# Side-chain changes in a minibinder against a Saccharibacillus helix-turn-helix protein

The target was a helix-turn-helix conjugative transposon-like domain-containing protein from Saccharibacillus, possibly represented here by a single domain.

Target sequence: METQIAGASAPNVEFLKLLERSRAGDRSALMRVVELLEPDIAELSRGMQMERSDAMQTLRTELIGLVLRRPAEI

The starting design was a 92-residue minibinder: MSLAERIIREAREAVALVLAFVRRISRYFPPRPRRRGGEESEEERRRRRRYRKIAYRHARSILRTYVGKAAEELLEEAEEEEEEEEEEEEEA

The predicted pose of the binder on its target:
């Protein structure tokens, strides 16, 4: 009888696949990425000196632009 | 096909994305420095450092939750390197 070690030691491939699909033009995947990060966007927007809705939209726009661009290569 | 190699590459790209996001949003806090002649007060510098630490904390949480512990560790290494570079620039 072998004992299995429970735990999430491997990377979560679902998020990684969402990023890949987003770069390939899948709008639903892109919106899923934004949705997953929405709580962090909300918290980070509170540190900006902007009206709440403007700050959140600014961060969403920045995130979308980064997802759609290739990662910088050195 | 090497699934493991693909996953590792994609995880590094996710780390790069989150790092770029954190760096990009730091431009919105505090107010943008002027192109020339602007001086940053000590209070503004402290607020910028504090906001950056908060942003990196969120970045680490995002990577740990959605990618994995190894990705969080890579981001922590990048954060430490940036802090070291900033200290060297301030001294130079």
């Amino acid at each position: 009888m072998e004992t299995q070690i429970a735990g999430a030691s491997a990377p979560n491939v679902e998020f990684l696949k969402l990023l890949e699909r987003s770069r390939a033009g899948d709008r639903s995947a892109l919106m899923r990425v934004v949705e997953l990060l929405e709580p962090d966007i909300a918290e980070l927007s509170r540190g900006m000196q902007m009206e709440r809705s403007d700050a959140m939209q600014t961060l969403r726009t920045e995130l979308i632009g980064l997802v759609l661009r290739r990662p910088a290569e050195i | 096909m090497s699934l493991a190699e693909r996953i590792i590459r994609e995880a590094r790209e996710a780390v790069a994305l989150v790092l770029a996001f954190v760096r990009r949003i730091s431009r919105y806090f505090p107010p943008r420095p002027r192109r020339r002649g602007g001086e940053e007060s000590e209070e503004e510098r402290r607020r910028r450092r504090r906001y950056r630490k908060i942003a990196y904390r969120h970045a680490r949480s995002i990577l740990r939750t959605y990618v994995g512990k190894a990705a969080e560790e890579l981001l922590e290494e990048a954060e430490e390197e940036e802090e070291e570079e900033e200290e060297e620039e301030e001294e130079a």

The site was largely helical. It combined hydrophobic target residues, including F15, L37, L44, L59 and L66, with charged ones such as R23, D40 and E62. The binder faced it with helices 1 and 2 and the loop between them.

All structures and effects on binding described here were predicted computationally, not measured in a laboratory. Each step changed the binder and was compared with the incumbent, the best design up to that point.

## A55L

With A55L, the modelled complex seemed more tightly bound, and this design became the incumbent. Position 55, in helix 2, only grazed target L44 as either alanine or leucine. Nearby, binder F29 gained contact with target L44 while binder I25 lost it. The larger side chain may therefore have acted by repositioning its neighbours.

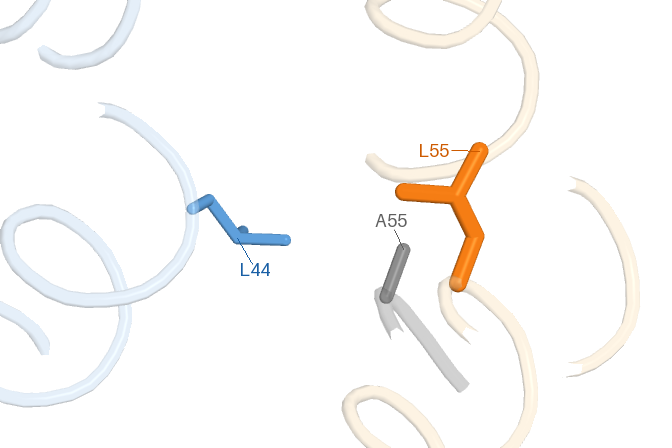
A55L beside target L44, with the old side chain in gray, the new one in orange and target residues in blue. In every panel, a dashed line is a polar contact in that particular model; some don't hold up in repeat predictions, and the text doesn't count them.

## F21E/R27K/F29R

With F21E/R27K/F29R in place, predicted binding was far worse, and the changes were discarded. The binder could no longer be placed reliably on the target. In the incumbent, helix 1 had supplied F21 to target L59, E62, L63 and L66, and R27 to a salt bridge with target E62, while the loop's F29 had covered target L44, G47 and M48. Putting charges against these largely nonpolar patches was probably costly, although no single change could be blamed.

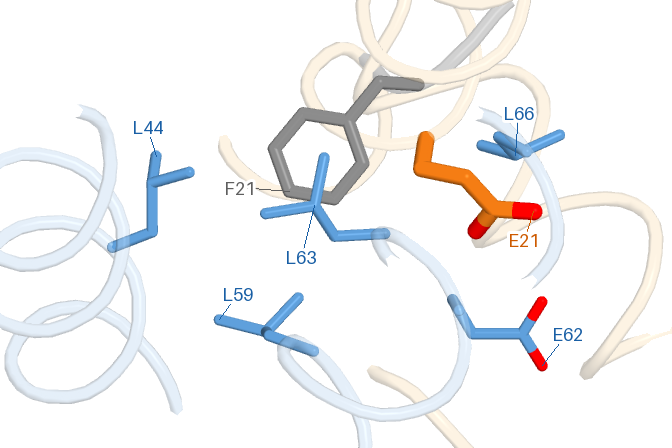
F21E with target L44, L59, E62, L63 and L66.

## R47E/Y51N

After R47E/Y51N, the binder was predicted to hold the target more tightly, and both changes were kept. Neither helix 2 position made a stable target contact before or after. Binder P30 gained contact with target Q49 and binder F29 lost target L44, but these shifts did not clearly explain the gain.

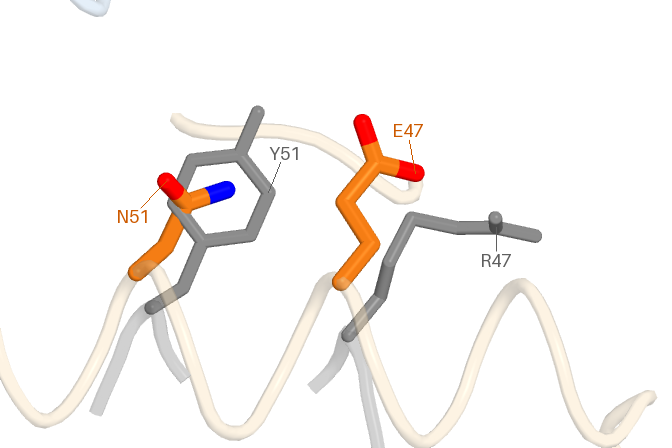
Y51N and R47E, with no target residue close enough to be drawn.

## F29M

For F29M, the prediction was that binding deteriorated, so phenylalanine stayed. Its ring had rested against target G47 and M48, whereas methionine reached only G47. Glycine leaves the backbone exposed, and a broad ring may cover such a surface better than a narrow, flexible chain.

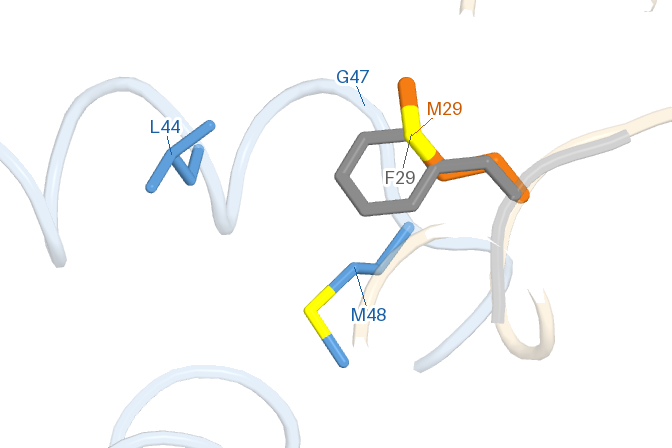
F29M with target L44, G47 and M48.

## E10M/F21L

E10M/F21L likely made a looser binder in the model and was rejected. In helix 1, M10 removed a like-charge pairing with target E20 and kept contact with target L16. However, L21 fell short of target L63, which phenylalanine had reached, and binder Y28 lost its hydrogen bond to target E62. These losses may have outweighed any electrostatic relief.

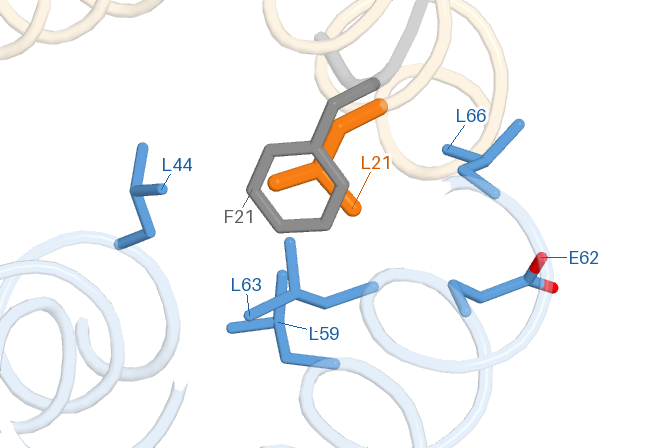
F21L with target L44, L59, E62, L63 and L66.

## R12E/T65R/L75I

With R12E/T65R/L75I, the predicted complex seemed more tightly bound, and all three changes were carried forward. In helix 2, T65 had only brushed target N12, whereas the long, positive R65 formed a salt bridge with target D40. Binder H58 also gained a hydrogen bond to that aspartate, and binder F29 regained target L44. Positions 12 (helix 1) and 75 (helix 3) had no lasting target contact, making arginine the likeliest contributor, though it was not tested alone.

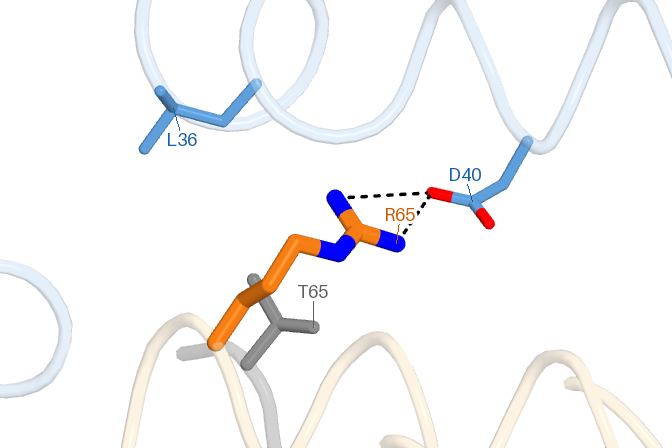
T65R with target L36 and D40.

## F29M

With F29M placed in this new incumbent, the binder was predicted to bind worse, and the change was dropped. Methionine kept target G47 but gave up target L44 and M48. A new backbone hydrogen bond between binder Y28 and target Q49 apparently did not compensate.

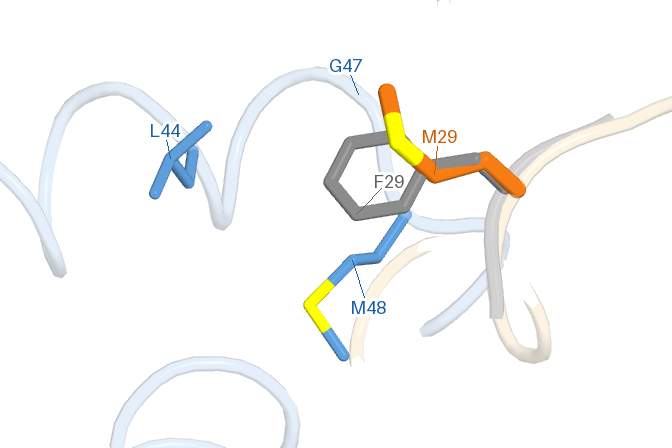
F29M near target L44, G47 and M48.

## I8L/F29H/I62F

After I8L/F29H/I62F, the modelled binder held the target far more loosely, and the incumbent stood. Position 8, in helix 1, stayed clear of the target. H29 still met target G47 and M48, but traded nonpolar contact with target L44 for a hydrogen bond to its backbone. In helix 2, I62 had lain against target L37 and D40; the bulkier F62 met target F15, L36 and L37 instead, and binder Y66 lost its hydrogen bond to the backbone of target L36. Polarity at 29, crowding at 62 or both could have been responsible.

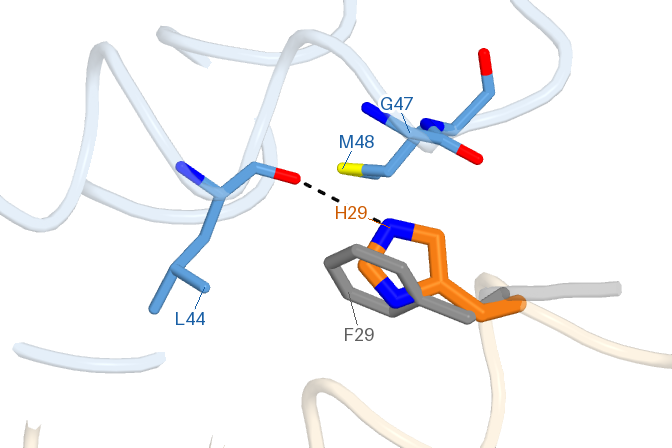
F29H with target L44, G47 and M48.

## A11I

For A11I, predicted binding held roughly steady, and the change was not adopted. In helix 1, alanine had lightly touched target P11 and L16, while isoleucine settled against P11. Extra hydrophobic contact with this target loop seemed to bring little.

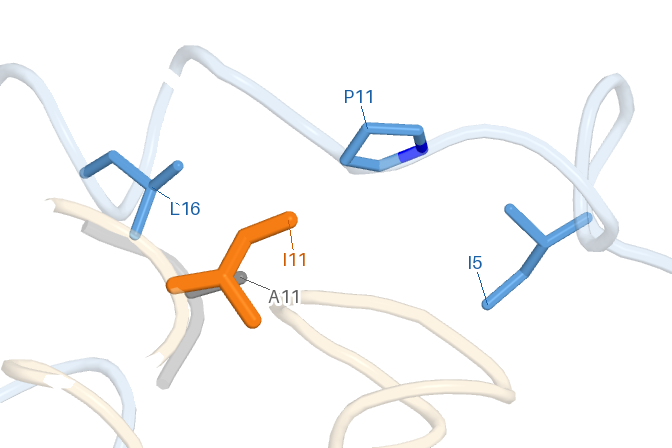
A11I with target I5, P11 and L16.

## A11T/E91A

A11T/E91A likely made a tighter binder in the model, and it became the incumbent. T11 merely skimmed target L16, and position 91, in helix 3, had no persistent target contact in either form. The contacts left the gain unexplained.

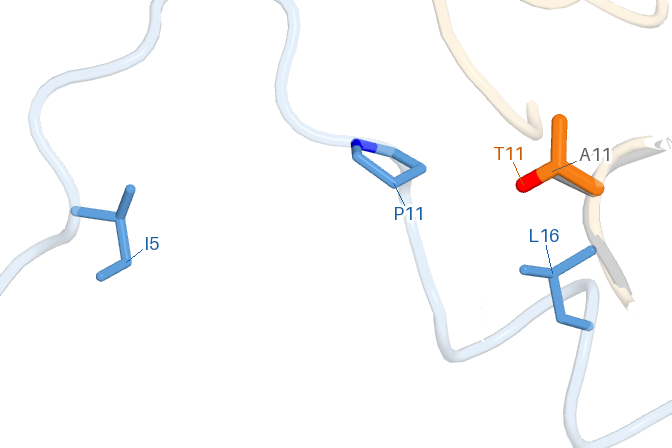
A11T with target I5, P11 and L16.

## A16I/F29M/H58V

With A16I/F29M/H58V, the computed complex seemed more loosely bound, and none of the changes was kept. I16, in helix 1, turned a faint contact with target I74 into a firmer one, but M29 again lost target L44 and M48. In helix 2, V58 stayed against target D40 and L44, yet lacked histidine's hydrogen bond to D40 and its reach to target E43. Since F29M had been unfavorable alone, the cost of H58V remained uncertain.

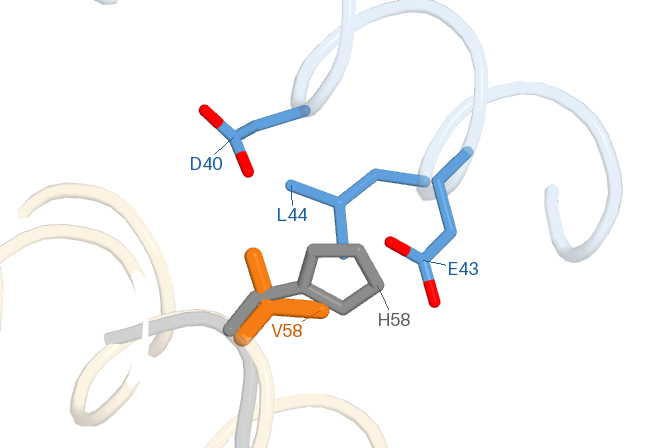
H58V with target D40, E43 and L44.

## E10L/Y66F

With E10L/Y66F in place, the binder was expected to bind worse, and the pair was rejected. In helix 2, F66 preserved contact with target F15, L36 and L37 but had no hydroxyl to bond to the L36 backbone. Binder H58 also let go of target D40. L10 lay against target L16 and E20 without the former charge repulsion, but any benefit seemed too small to offset the lost polar contacts.

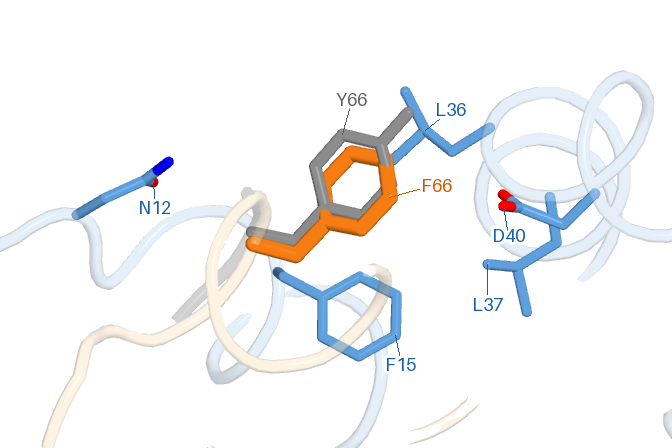
Y66F with target N12, F15, L36, L37 and D40.

## F29M

After F29M alone on the current incumbent, the predicted hold on the target was looser, and phenylalanine was retained. Methionine again contacted only target G47. Binder F21, I25 and R27 also lost their interactions with target E62, suggesting that the loop's ring helped to seat helix 1.

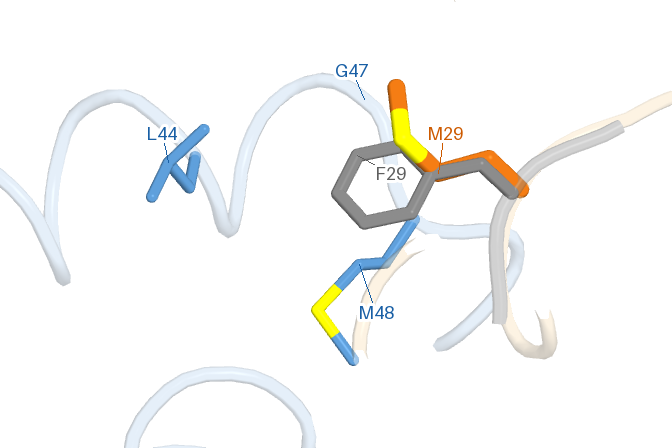
F29M beside target L44, G47 and M48.

## A59L

For A59L, predicted binding deteriorated sharply, and alanine stayed. Neither side chain at this helix 2 position had a regular contact with the target. Binder H58 lost its packing against target D40, and binder V67 lost target L16. Leucine may have crowded the binder's own helices, but the contacts alone did not account for so large an effect.

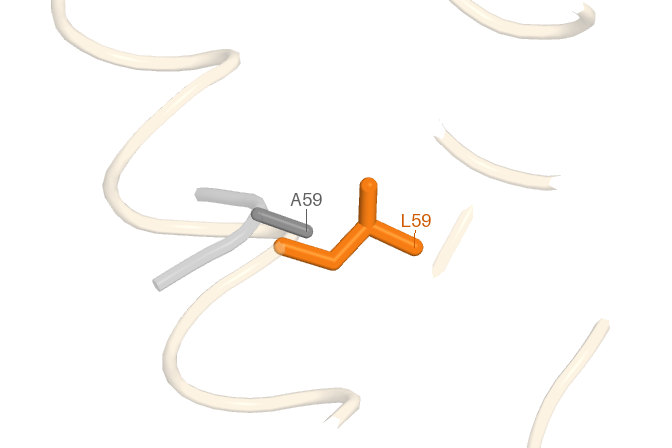
A59L, with no target residue near enough to be drawn.

## R24Y/R32T

R24Y/R32T likely made a looser binder in the model and was set aside. In helix 1, R24 had lain along target L66 and formed a salt bridge with target E62, despite the nearby positive charge of target R69. Neutral Y24 lay against target T58, L59 and E62 instead, and binder R27 lost its salt bridge too. In the loop, T32 turned a slight contact with target Q49 into a hydrogen bond, which apparently could not replace the charge pairing.

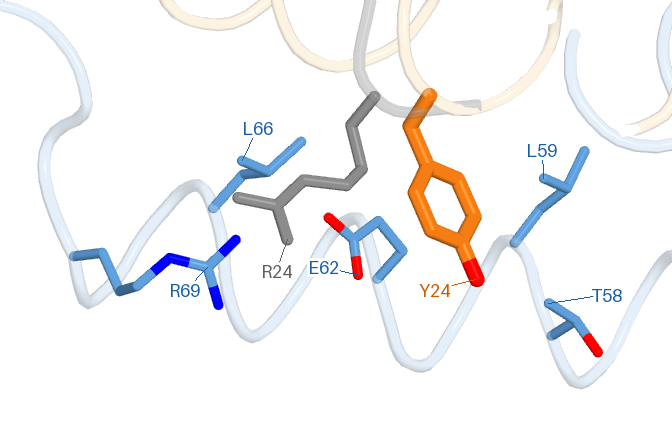
R24Y with target T58, L59, E62, L66 and R69.

## L17F/F21N

With L17F/F21N, the predicted complex seemed far more loosely bound, and the incumbent remained. In helix 1, F17 kept target L19, L66 and V67 while exchanging I74 for L63. The small, polar N21 retained only target L66, and binder E13 lost its salt bridge with target R23. Uncovering the leucines beneath position 21 was a plausible cause, although the added bulk at 17 may have contributed.

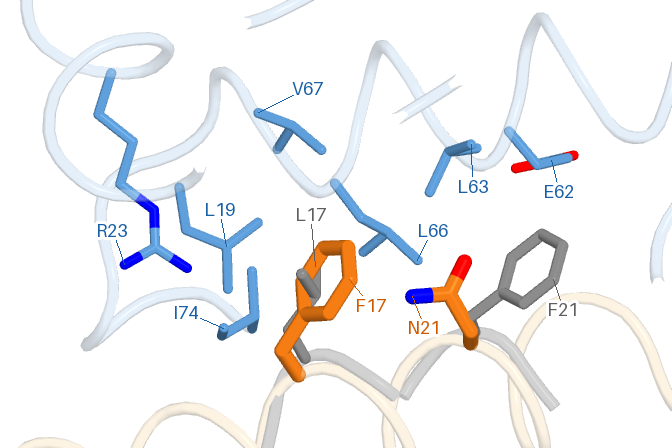
L17F and F21N with target L19, R23, E62, L63, L66, V67 and I74.

## The final design and the target's preferences

The best design overall carried A11T, R12E, R47E, Y51N, A55L, T65R, L75I and E91A. It was predicted to bind far better than the starting design, with a confidently modelled interface.

Final sequence: MSLAERIIRETEEAVALVLAFVRRISRYFPPRPRRRGGEESEEERRERRRNRKILYRHARSILRRYVGKAAEELIEEAEEEEEEEEEEEEAA

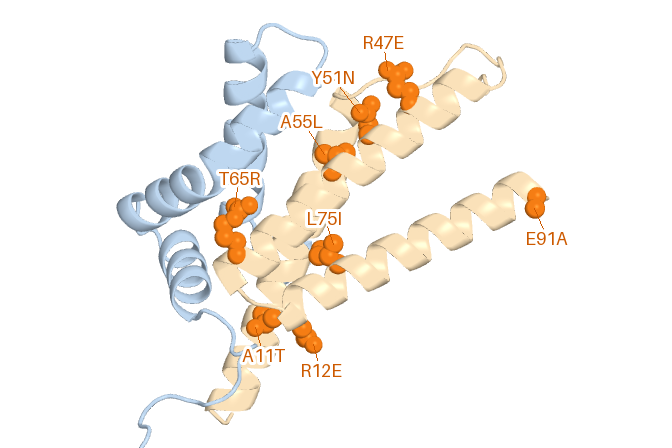
The final complex, with the target in pale blue, the binder in pale orange and side chains that differ from the start as orange spheres.

The predictions favored a hydrophobic core of binder L17, F21, F29, I62 and Y66. The clearest preference was for phenylalanine at 29, over target L44, G47 and M48. Evidence from combined changes also favored phenylalanine at 21, among target L59, L63 and L66, aliphatic residues at 17 and 62, and tyrosine at 66, whose hydroxyl could reach the target backbone.

Around this core, the models favored complementary partners for the target's charges: binder R24, R27 and Y28 for target E62, binder H58 and R65 for target D40, and binder E13 for target R23. Leucine was favored over alanine at 55, but the reverse held strongly at 59. Designs fared worse when they replaced the rings at 21 or 29 with narrower, polar or charged side chains, or gave up polar bonds for extra hydrophobic contact, so the predictions argued against both moves.